The target is the PTS system IIB component, L-Asc family, from bacteria.

Target sequence: MAKENMSFIVCCANGAGSSLMMKMTMQKMLDTVGIKPGKVHHCALSEGKTAASQYDVVFCAQNFANMFKDAEKKGTVVIGLRNIMSAREMEDKMKEKGLL

Starting nanobody sequence, numbered sequentially along the chain: DVQLVESGGGLVQPGGSLRLSCAASGFSSTLKVMGWFRQAPGKEREFIGAIRLRIGLAYYAVSEKGRFTISRDNSKNTLYLQMNSLRPEDTAVYYCAARDSYGIMDEVEEANYWGQGTLVTVSS

This is the structural model for those sequences.
């Protein structure tokens, strides 16, 4: 079973611009490591809290990772970032979770 | 087309254990989630648990209290349900289900494919 087509959601406190930039950073990282994602979405934290269980992986700022406890119980991998614009941190955290 | 075939059902005494298997065949590489439901006589089909096939993480119904464990083999074409400390209330037909689109599967309407079911009877 390939790890291709994993679904991702990216959540940011302000939503619009920041979450889009986080998503673009994540997509650049995925291209670099050779992963083709499936469904990808970016949104504000409030939408993400309820939507994240529909995705395999959620990225958010580390201080908000606890908002995704319900999704984690449903098998979503929660990745909290210290630097939400760091492709390197995204890659490192993906490796730590066994997704690479 | 995807086909799911359950096996391993039967009669077991209270407190016993049973392992169910679900073999997936056909174009099963498109599957995103596989899982287990059950239907007791006169009741609606209820979710037990599932596994996200792309990342290998299992999740369970809120009502599940840790007696059941979902796993799969290395080929990932066979899903297992390990059931321990069985009680008469666990008597039901157990169904394997699979989803081939993105999203979660924890309701009947979200499954795209169903097995025929295997009967588990817990009685002395």
């Amino acid at each position: 079973m390939a790890k291709e087509n994993m679904s991702f959601i990216v959540c940011c406190a302000n939503g619009a611009g920041s979450s889009l930039m986080m998503k673009m950073t994540m997509q650049k990282m995925l291209d670099t490591v050779g992963i083709k994602p499936g469904k990808v979405h970016h949104c504000a934290l409030s939408e993400g809290k309820t939507a994240a269980s529909q995705y395999d992986v959620v990225f958010c700022a580390q201080n908000f990772a606890n908002m995704f406890k319900d999704a984690e119980k449903k098998g979503t991998v929660v990745i909290g970032l210290r630097n939400i614009m760091s492709a390197r941190e995204m890659e490192d955290k993906m490796k730590e979770k066994g997704l690479l | 087309d995807v086909q799911l075939v359950e096996s391993g059902g039967g009669l077991v005494q209270p407190g016993g254990s049973l392992r169910l298997s679900c073999a997936a065949s056909g174009f099963s590489s498109t599957l995103k989630v596989m899982g287990w439901f059950r239907q007791a006589p006169g009741k609606e089909r209820e979710f037990i648990g599932a596994i996200r096939l792309r990342i290998g993480l299992a999740y369970y119904a809120v009502s599940e209290k840790g007696r059941f464990t979902i796993s799969r083999d290395n080929s990932k074409n066979t899903l297992y349900l390990q059931m321990n400390s069985l009680r008469p209330e666990d008597t039901a037909v157990y169904y394997c289900a699979a989803r081939d689109s993105y999203g979660i599967m924890d309701e009947v309407e979200e499954a795209n494919y169903w097995g025929q079911g295997t009967l588990v009877t817990v009685s002395s």

Nothing here is measured: every structure and every effect on binding is a model's prediction.

The first candidate is Y102K. The binder's Tyr102, in CDR3, rests against the target's Asn5, Ser7, Gly38 and Lys39. Swapped into the starting design, which serves as the baseline, Y102K is predicted to impair binding severely. The model cannot place the variant with confidence, so there are no new contacts to read. Lysine lacks the broad face of the ring, and its positive charge may be unwelcome beside the target's Lys39.

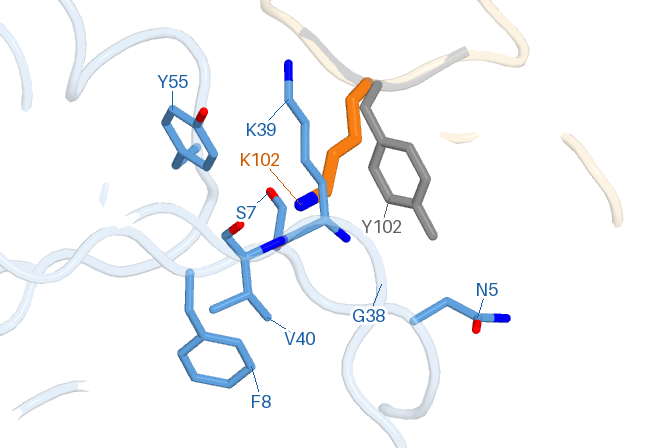
Y102K overlaid on the baseline pose, with the old side chain gray, the new one orange and target residues, including Asn5, Ser7, Gly38 and Lys39, blue. Only one of the repeated predictions is pictured each time, with dashes for its possible hydrogen bonds; the description keeps to bonds found in a majority of the models.

Y102I replaces the same tyrosine, which lies across target loop and strand residues, with an uncharged, branched side chain. The predicted result is a large loss of binding relative to the baseline. No reliable pose emerges. Since added charge cannot explain this loss, the site probably needs the flat ring or its hydroxyl, which both replacements remove.

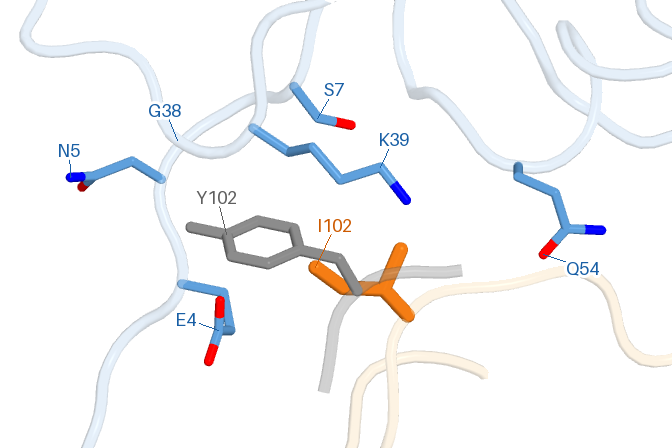
Y102I beside the target's Asn5, Ser7, Gly38 and Lys39.

I104Q alters the binder's Ile104, which touches the target's Gln54 and Lys74 and hydrogen bonds to Gln54 through its own backbone. This replacement greatly weakens predicted affinity, and leaves the bound arrangement uncertain. Glutamine keeps the same backbone, so the likely cost lies in trading a compact packing surface for a flexible side chain.

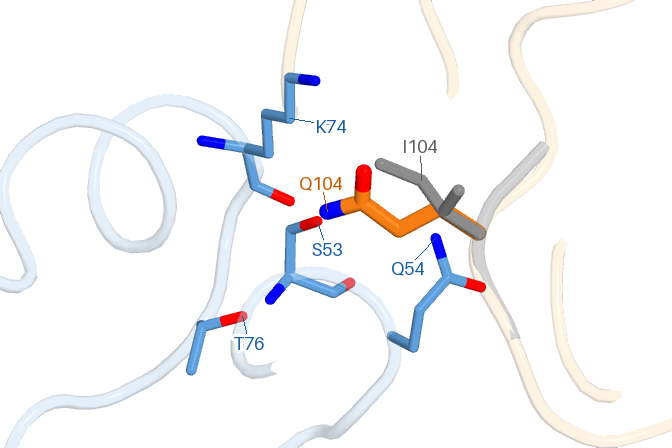
I104Q overlaid on the baseline pose near the target's Ser53, Gln54 and Lys74.

R52F moves to CDR2. The binder's Arg52 forms a salt bridge with the target's Asp56, hydrogen bonds to Thr76 and to the backbone of Ser53, Tyr55, Lys74 and Gly75, and also lies against Gly75. In silico, R52F should lower affinity sharply. The model finds no convincing complex. Phenylalanine has neither a charge nor side-chain hydrogen bond donors, so it presumably leaves this cluster of target oxygens without a partner.

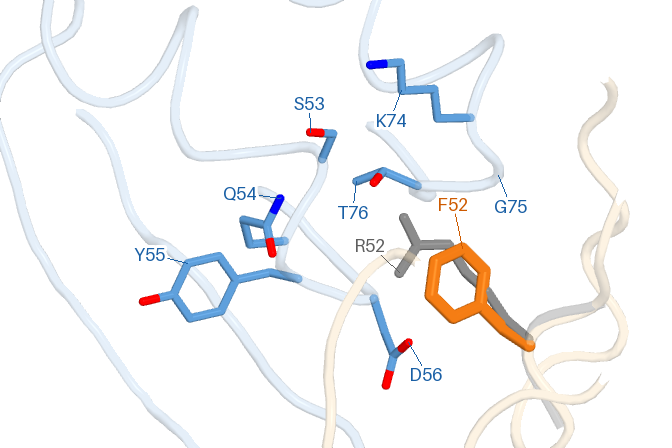
R52F overlaid on the baseline pose among the target's Ser53, Tyr55, Asp56, Lys74, Gly75 and Thr76.

L57F enlarges the binder's Leu57, which sits against the target's Gly75. Introduced into the baseline, it is expected to impair binding badly. Its contacts cannot be assigned with confidence. Glycine has no side chain, so the binder meets the target's main chain directly here, and a phenyl ring may simply hold the surfaces apart.

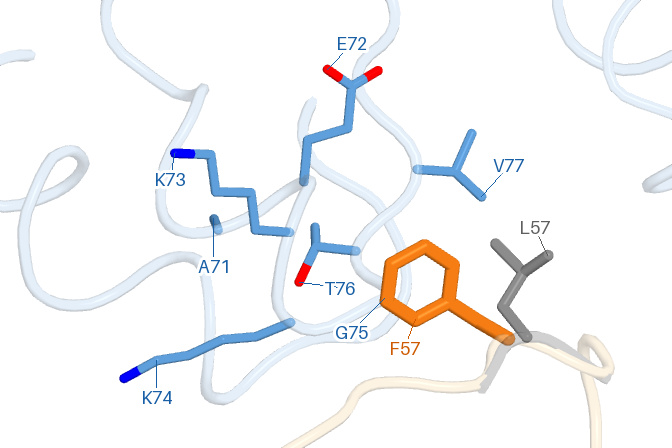
L57F overlaid on the baseline pose along the target's stretch from Ala71 to Val77.

I55R concerns the binder's Ile55, which nestles among the target's Met6, Asp56 and Leu99. When binding is modelled, the result is a large loss relative to the baseline, with no dependable pose. Although Asp56 might look like a partner for arginine, it already pairs with the binder's Arg52. A long, charged side chain probably fits poorly against the nonpolar methionine and leucine.

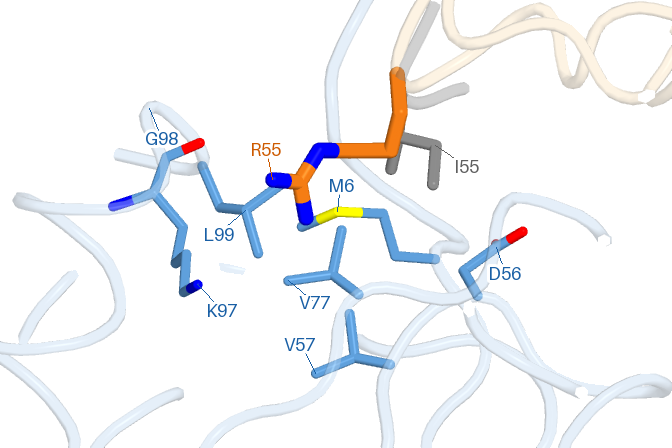
I55R overlaid on the baseline pose near the target's Met6, Asp56 and Leu99.

G103N adds a side chain at the binder's Gly103, which only grazes the target's Gln54. The replacement weakens computed affinity drastically, and the variant has no trustworthy placement. So faint a contact does not explain the loss. Glycine may allow a backbone turn that positions its neighbours, or there may be no room for anything larger.

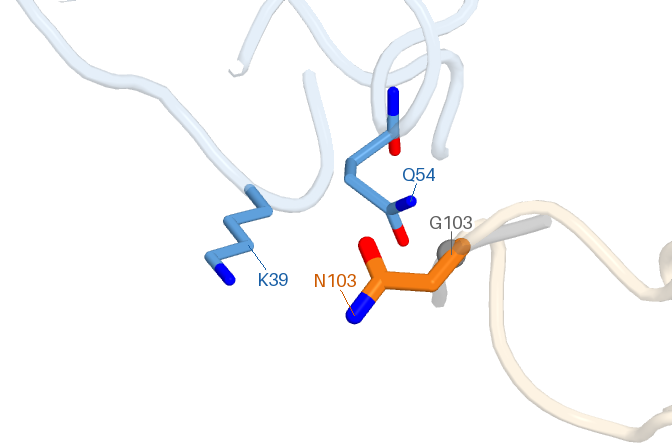
G103N overlaid on the baseline pose, with the target's Lys39 and Gln54.

L57V shortens the binder's Leu57, the residue against the target's Gly75, by one carbon. In silico, it should raise affinity substantially. Val57 keeps the Gly75 contact, and new ones appear elsewhere: the binder's Arg54 meets the target's Met6, and the binder's Tyr59 reaches Gly75. Taken with the phenylalanine result, this suggests that less bulk here lets CDR2 settle closer to the target. L57V is carried into the baseline.

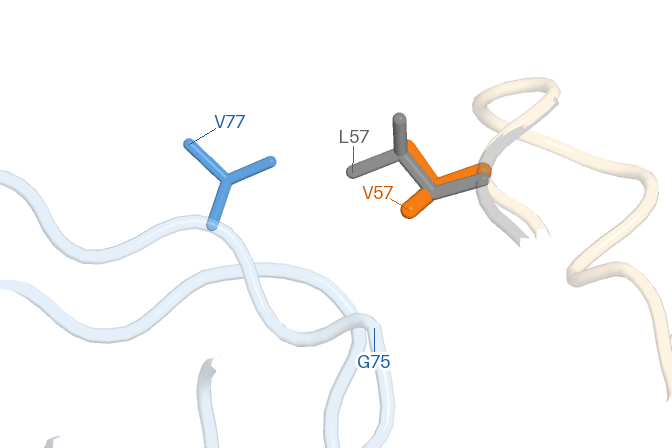
L57V next to the target's Gly75 and Val77.

I55F puts an aromatic ring in place of the binder's Ile55, whose partners are the target's Met6, Asp56 and Leu99. Swapped into the new baseline, it is predicted to impair binding heavily. No clear binding mode is found. Phenylalanine is nonpolar too, so the trouble is more plausibly its size or shape.

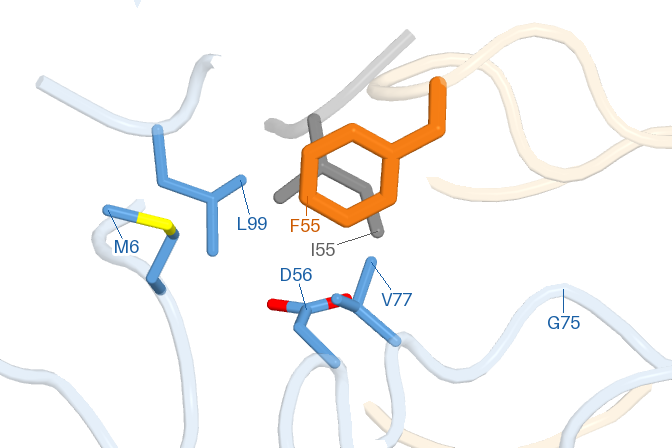
I55F among the target's Met6, Asp56, Val77 and Leu99.

I104H returns to the binder's Ile104, which in this baseline touches the target's Ser53, Gln54 and Lys74 and keeps its backbone hydrogen bond to Gln54. Modelled binding comes out about level with the baseline. His104 stays against Lys74 and hydrogen bonds to it, as well as to the side chain and backbone of Ser53. These bonds seem to offset the contacts given up, so polarity alone is unlikely to explain the earlier glutamine result. The baseline keeps isoleucine.

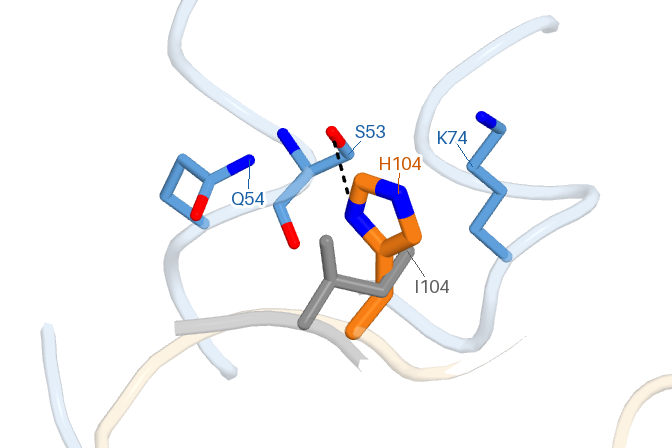
I104H facing the target's Ser53, Gln54 and Lys74.

Y59T trims the binder's Tyr59, which covers the target's Lys74 and Gly75. This replacement weakens predicted affinity. Thr59 still touches Lys74 but no longer Gly75, and the binder's Ile104 loses both its packing and its backbone hydrogen bond with the target's Gln54. The ring may therefore help set the angle at which the nanobody sits, which would explain why a change in CDR2 is felt in CDR3.

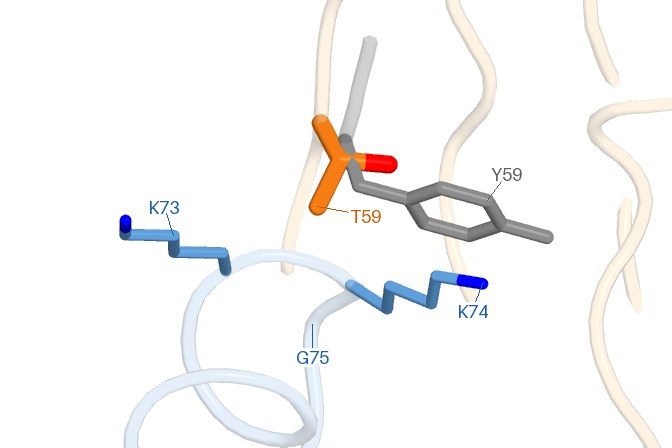
Y59T beside the target's Lys73, Lys74 and Gly75.

I55L exchanges the binder's Ile55 for its isomer, moving a methyl branch in the side chain that meets the target's Met6, Asp56 and Leu99. By computation, it should lower affinity steeply. The model settles on no reliable complex. With size and hydrophobicity essentially unchanged, shape is the likely cause: isoleucine branches right next to the backbone, which may matter for the fit or for the conformation of the loop.

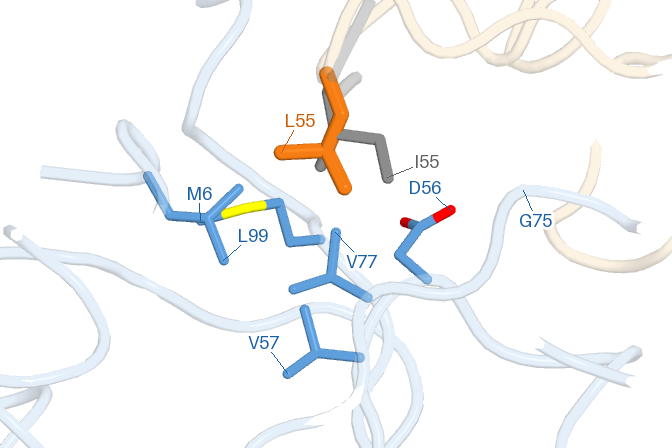
I55L overlaid on the baseline pose near the target's Met6, Asp56, Val77 and Leu99.

R52K keeps the positive charge of the binder's Arg52, which pairs with the target's Asp56 and bonds to Thr76 and the surrounding backbone. Placed in the baseline, it is expected to impair binding severely. There is no credible pose to inspect. Charge alone is apparently insufficient, as lysine's single amino group cannot span the acceptors reached by arginine's wide, flat guanidinium group.

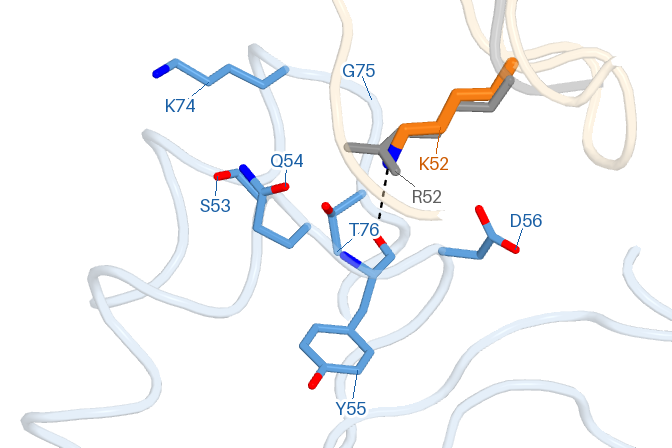
R52K among the target's Ser53, Tyr55, Asp56, Lys74, Gly75 and Thr76.

R52Y offers a ring and a hydroxyl to that same network of target backbone, Asp56 and Thr76. The computed result for binding is a large loss against the baseline, again without a well-defined complex. A neutral hydroxyl cannot make the salt bridge. Together, the replacements at this position suggest that arginine's charge and its hydrogen bonding geometry are both needed.

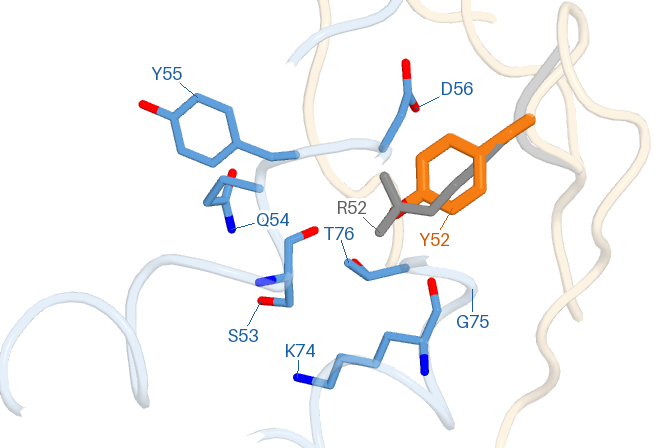
R52Y overlaid on the baseline pose, with the target's Ser53 to Asp56 and Lys74 to Thr76.

R54I changes the binder's Arg54, which hydrogen bonds to the backbone of the target's Glu4 and leans on Asn5 and Met6. The replacement improves predicted affinity. Ile54 gives up the hydrogen bond but retains the contacts with Asn5 and Met6. A compact, nonpolar side chain probably suits the methionine, while a bond from a flexible arginine to a loop near the chain's end may be worth little. R54I joins L57V in the baseline.

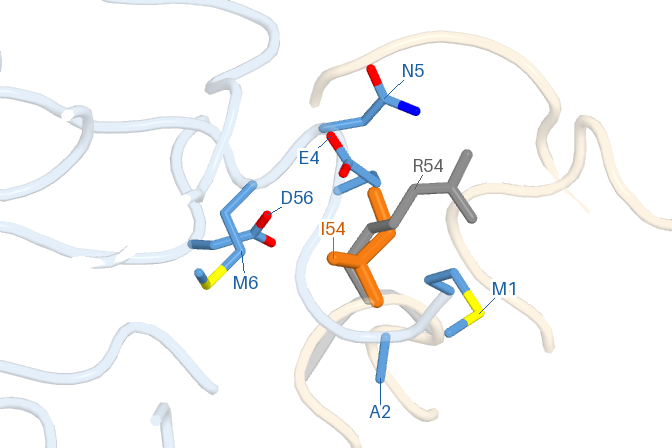
R54I alongside the target's Glu4, Asn5 and Met6.

V33A shrinks the binder's Val33, a CDR1 residue with no consistent contact with the target. In silico, it should leave affinity about where it is. Ala33 makes no lasting contact either, and the extra methyl groups do not appear necessary to support the binding loops. Valine stays.

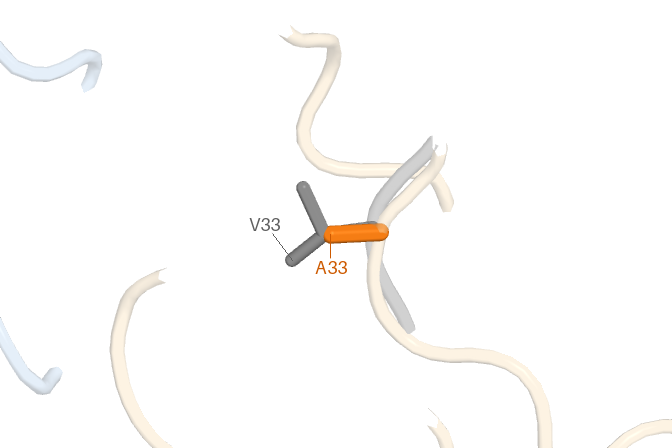
V33A, with no target residue near enough to draw.

I104P introduces proline at the binder's Ile104, which in the current baseline touches only the target's Lys74. Swapped in, it is predicted to boost binding. Pro104 lies against Ser53, Gln54 and Lys74. The binder's Tyr59 also gains contact with the target's Lys73, and the binder's Asp106 now packs against Lys74. Proline probably holds CDR3 in a suitable shape. A preference for limited flexibility would also fit isoleucine and histidine being tolerated where glutamine is not. I104P is carried forward.

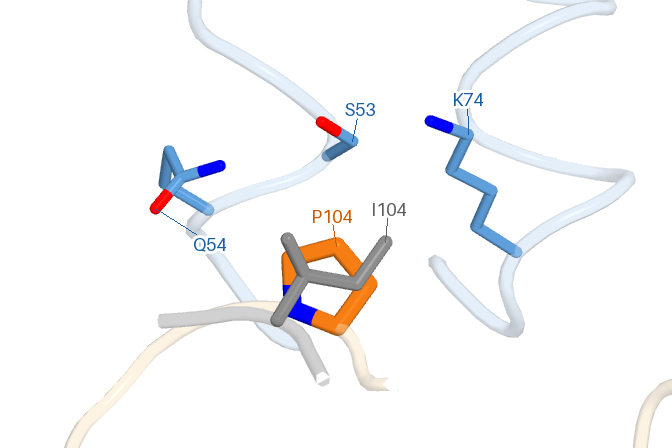
I104P against the target's Ser53, Gln54 and Lys74.

I55Y places tyrosine where the binder's Ile55 meets the target's Met6, Asp56 and Leu99. Modelled binding shows a large loss relative to the baseline. Tyr55 keeps Leu99 and reaches Val77, but leaves Met6 and Asp56. Other binder residues suffer too: Arg52 loses its hydrogen bond to the target's Gly75 backbone, Ile54 its contact with Asn5, and Asp106 its packing against Lys74. The ring seems unable to occupy isoleucine's space and to disturb the wider interface as a result, so Ile55 stays.

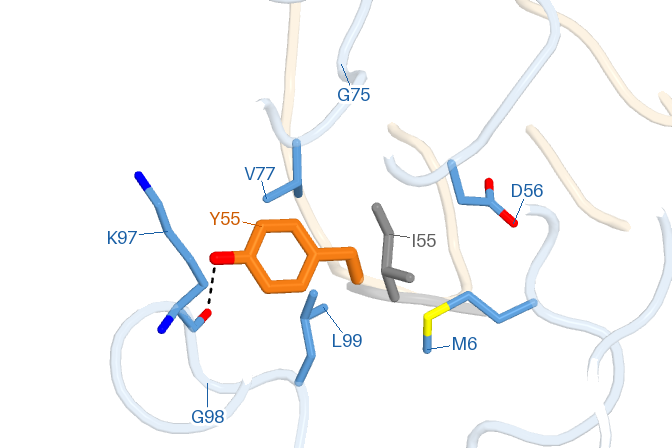
I55Y among the target's Met6, Asp56, Gly75, Val77 and Leu99.

The best design overall is L57V+R54I+I104P, which is predicted to bind far better than the start and has a confidently modelled interface.

Final sequence: DVQLVESGGGLVQPGGSLRLSCAASGFSSTLKVMGWFRQAPGKEREFIGAIRLIIGVAYYAVSEKGRFTISRDNSKNTLYLQMNSLRPEDTAVYYCAARDSYGPMDEVEEANYWGQGTLVTVSS

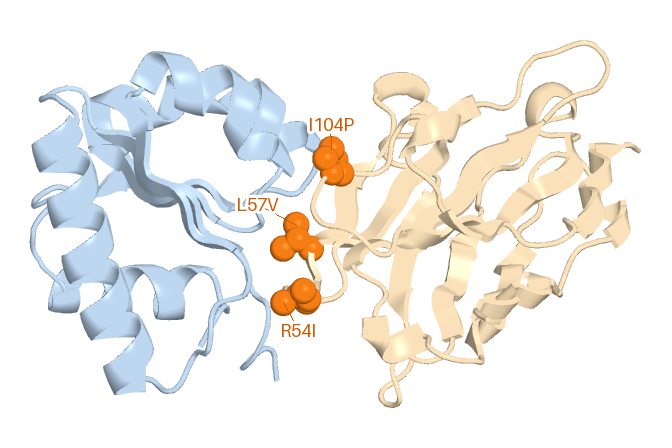
The whole final complex, with the target pale blue, the binder pale orange and the side chains changed by L57V+R54I+I104P as orange spheres.

The predictions favor a binder anchored by Arg52, which engages the target's Asp56, Thr76 and nearby backbone, and by Ile55, which fits against the target's Met6, Asp56 and Leu99. Around these, CDR2 does best with compact nonpolar side chains, Ile54 against the target's Asn5 and Met6 and Val57 against Gly75, and with the ring of Tyr59 over the target's Lys73 to Gly75. In CDR3 they favor Tyr102, which in the final model lies on the target's Ser7, Gly38 and Lys39 and hydrogen bonds to the Asn5 backbone, followed by Gly103 and a rigid Pro104. The binder's Asp106 adds a salt bridge to the target's Lys74, though no candidate tests its worth.

In the binder, the predictions argue against aromatic bulk at positions 55 and 57, arginine at 55, asparagine at 103, glutamine at 104, and removing the ring at 59 or 102. At positions 52 and 55 they disfavor every replacement tried, even ones as conservative as R52K and I55L.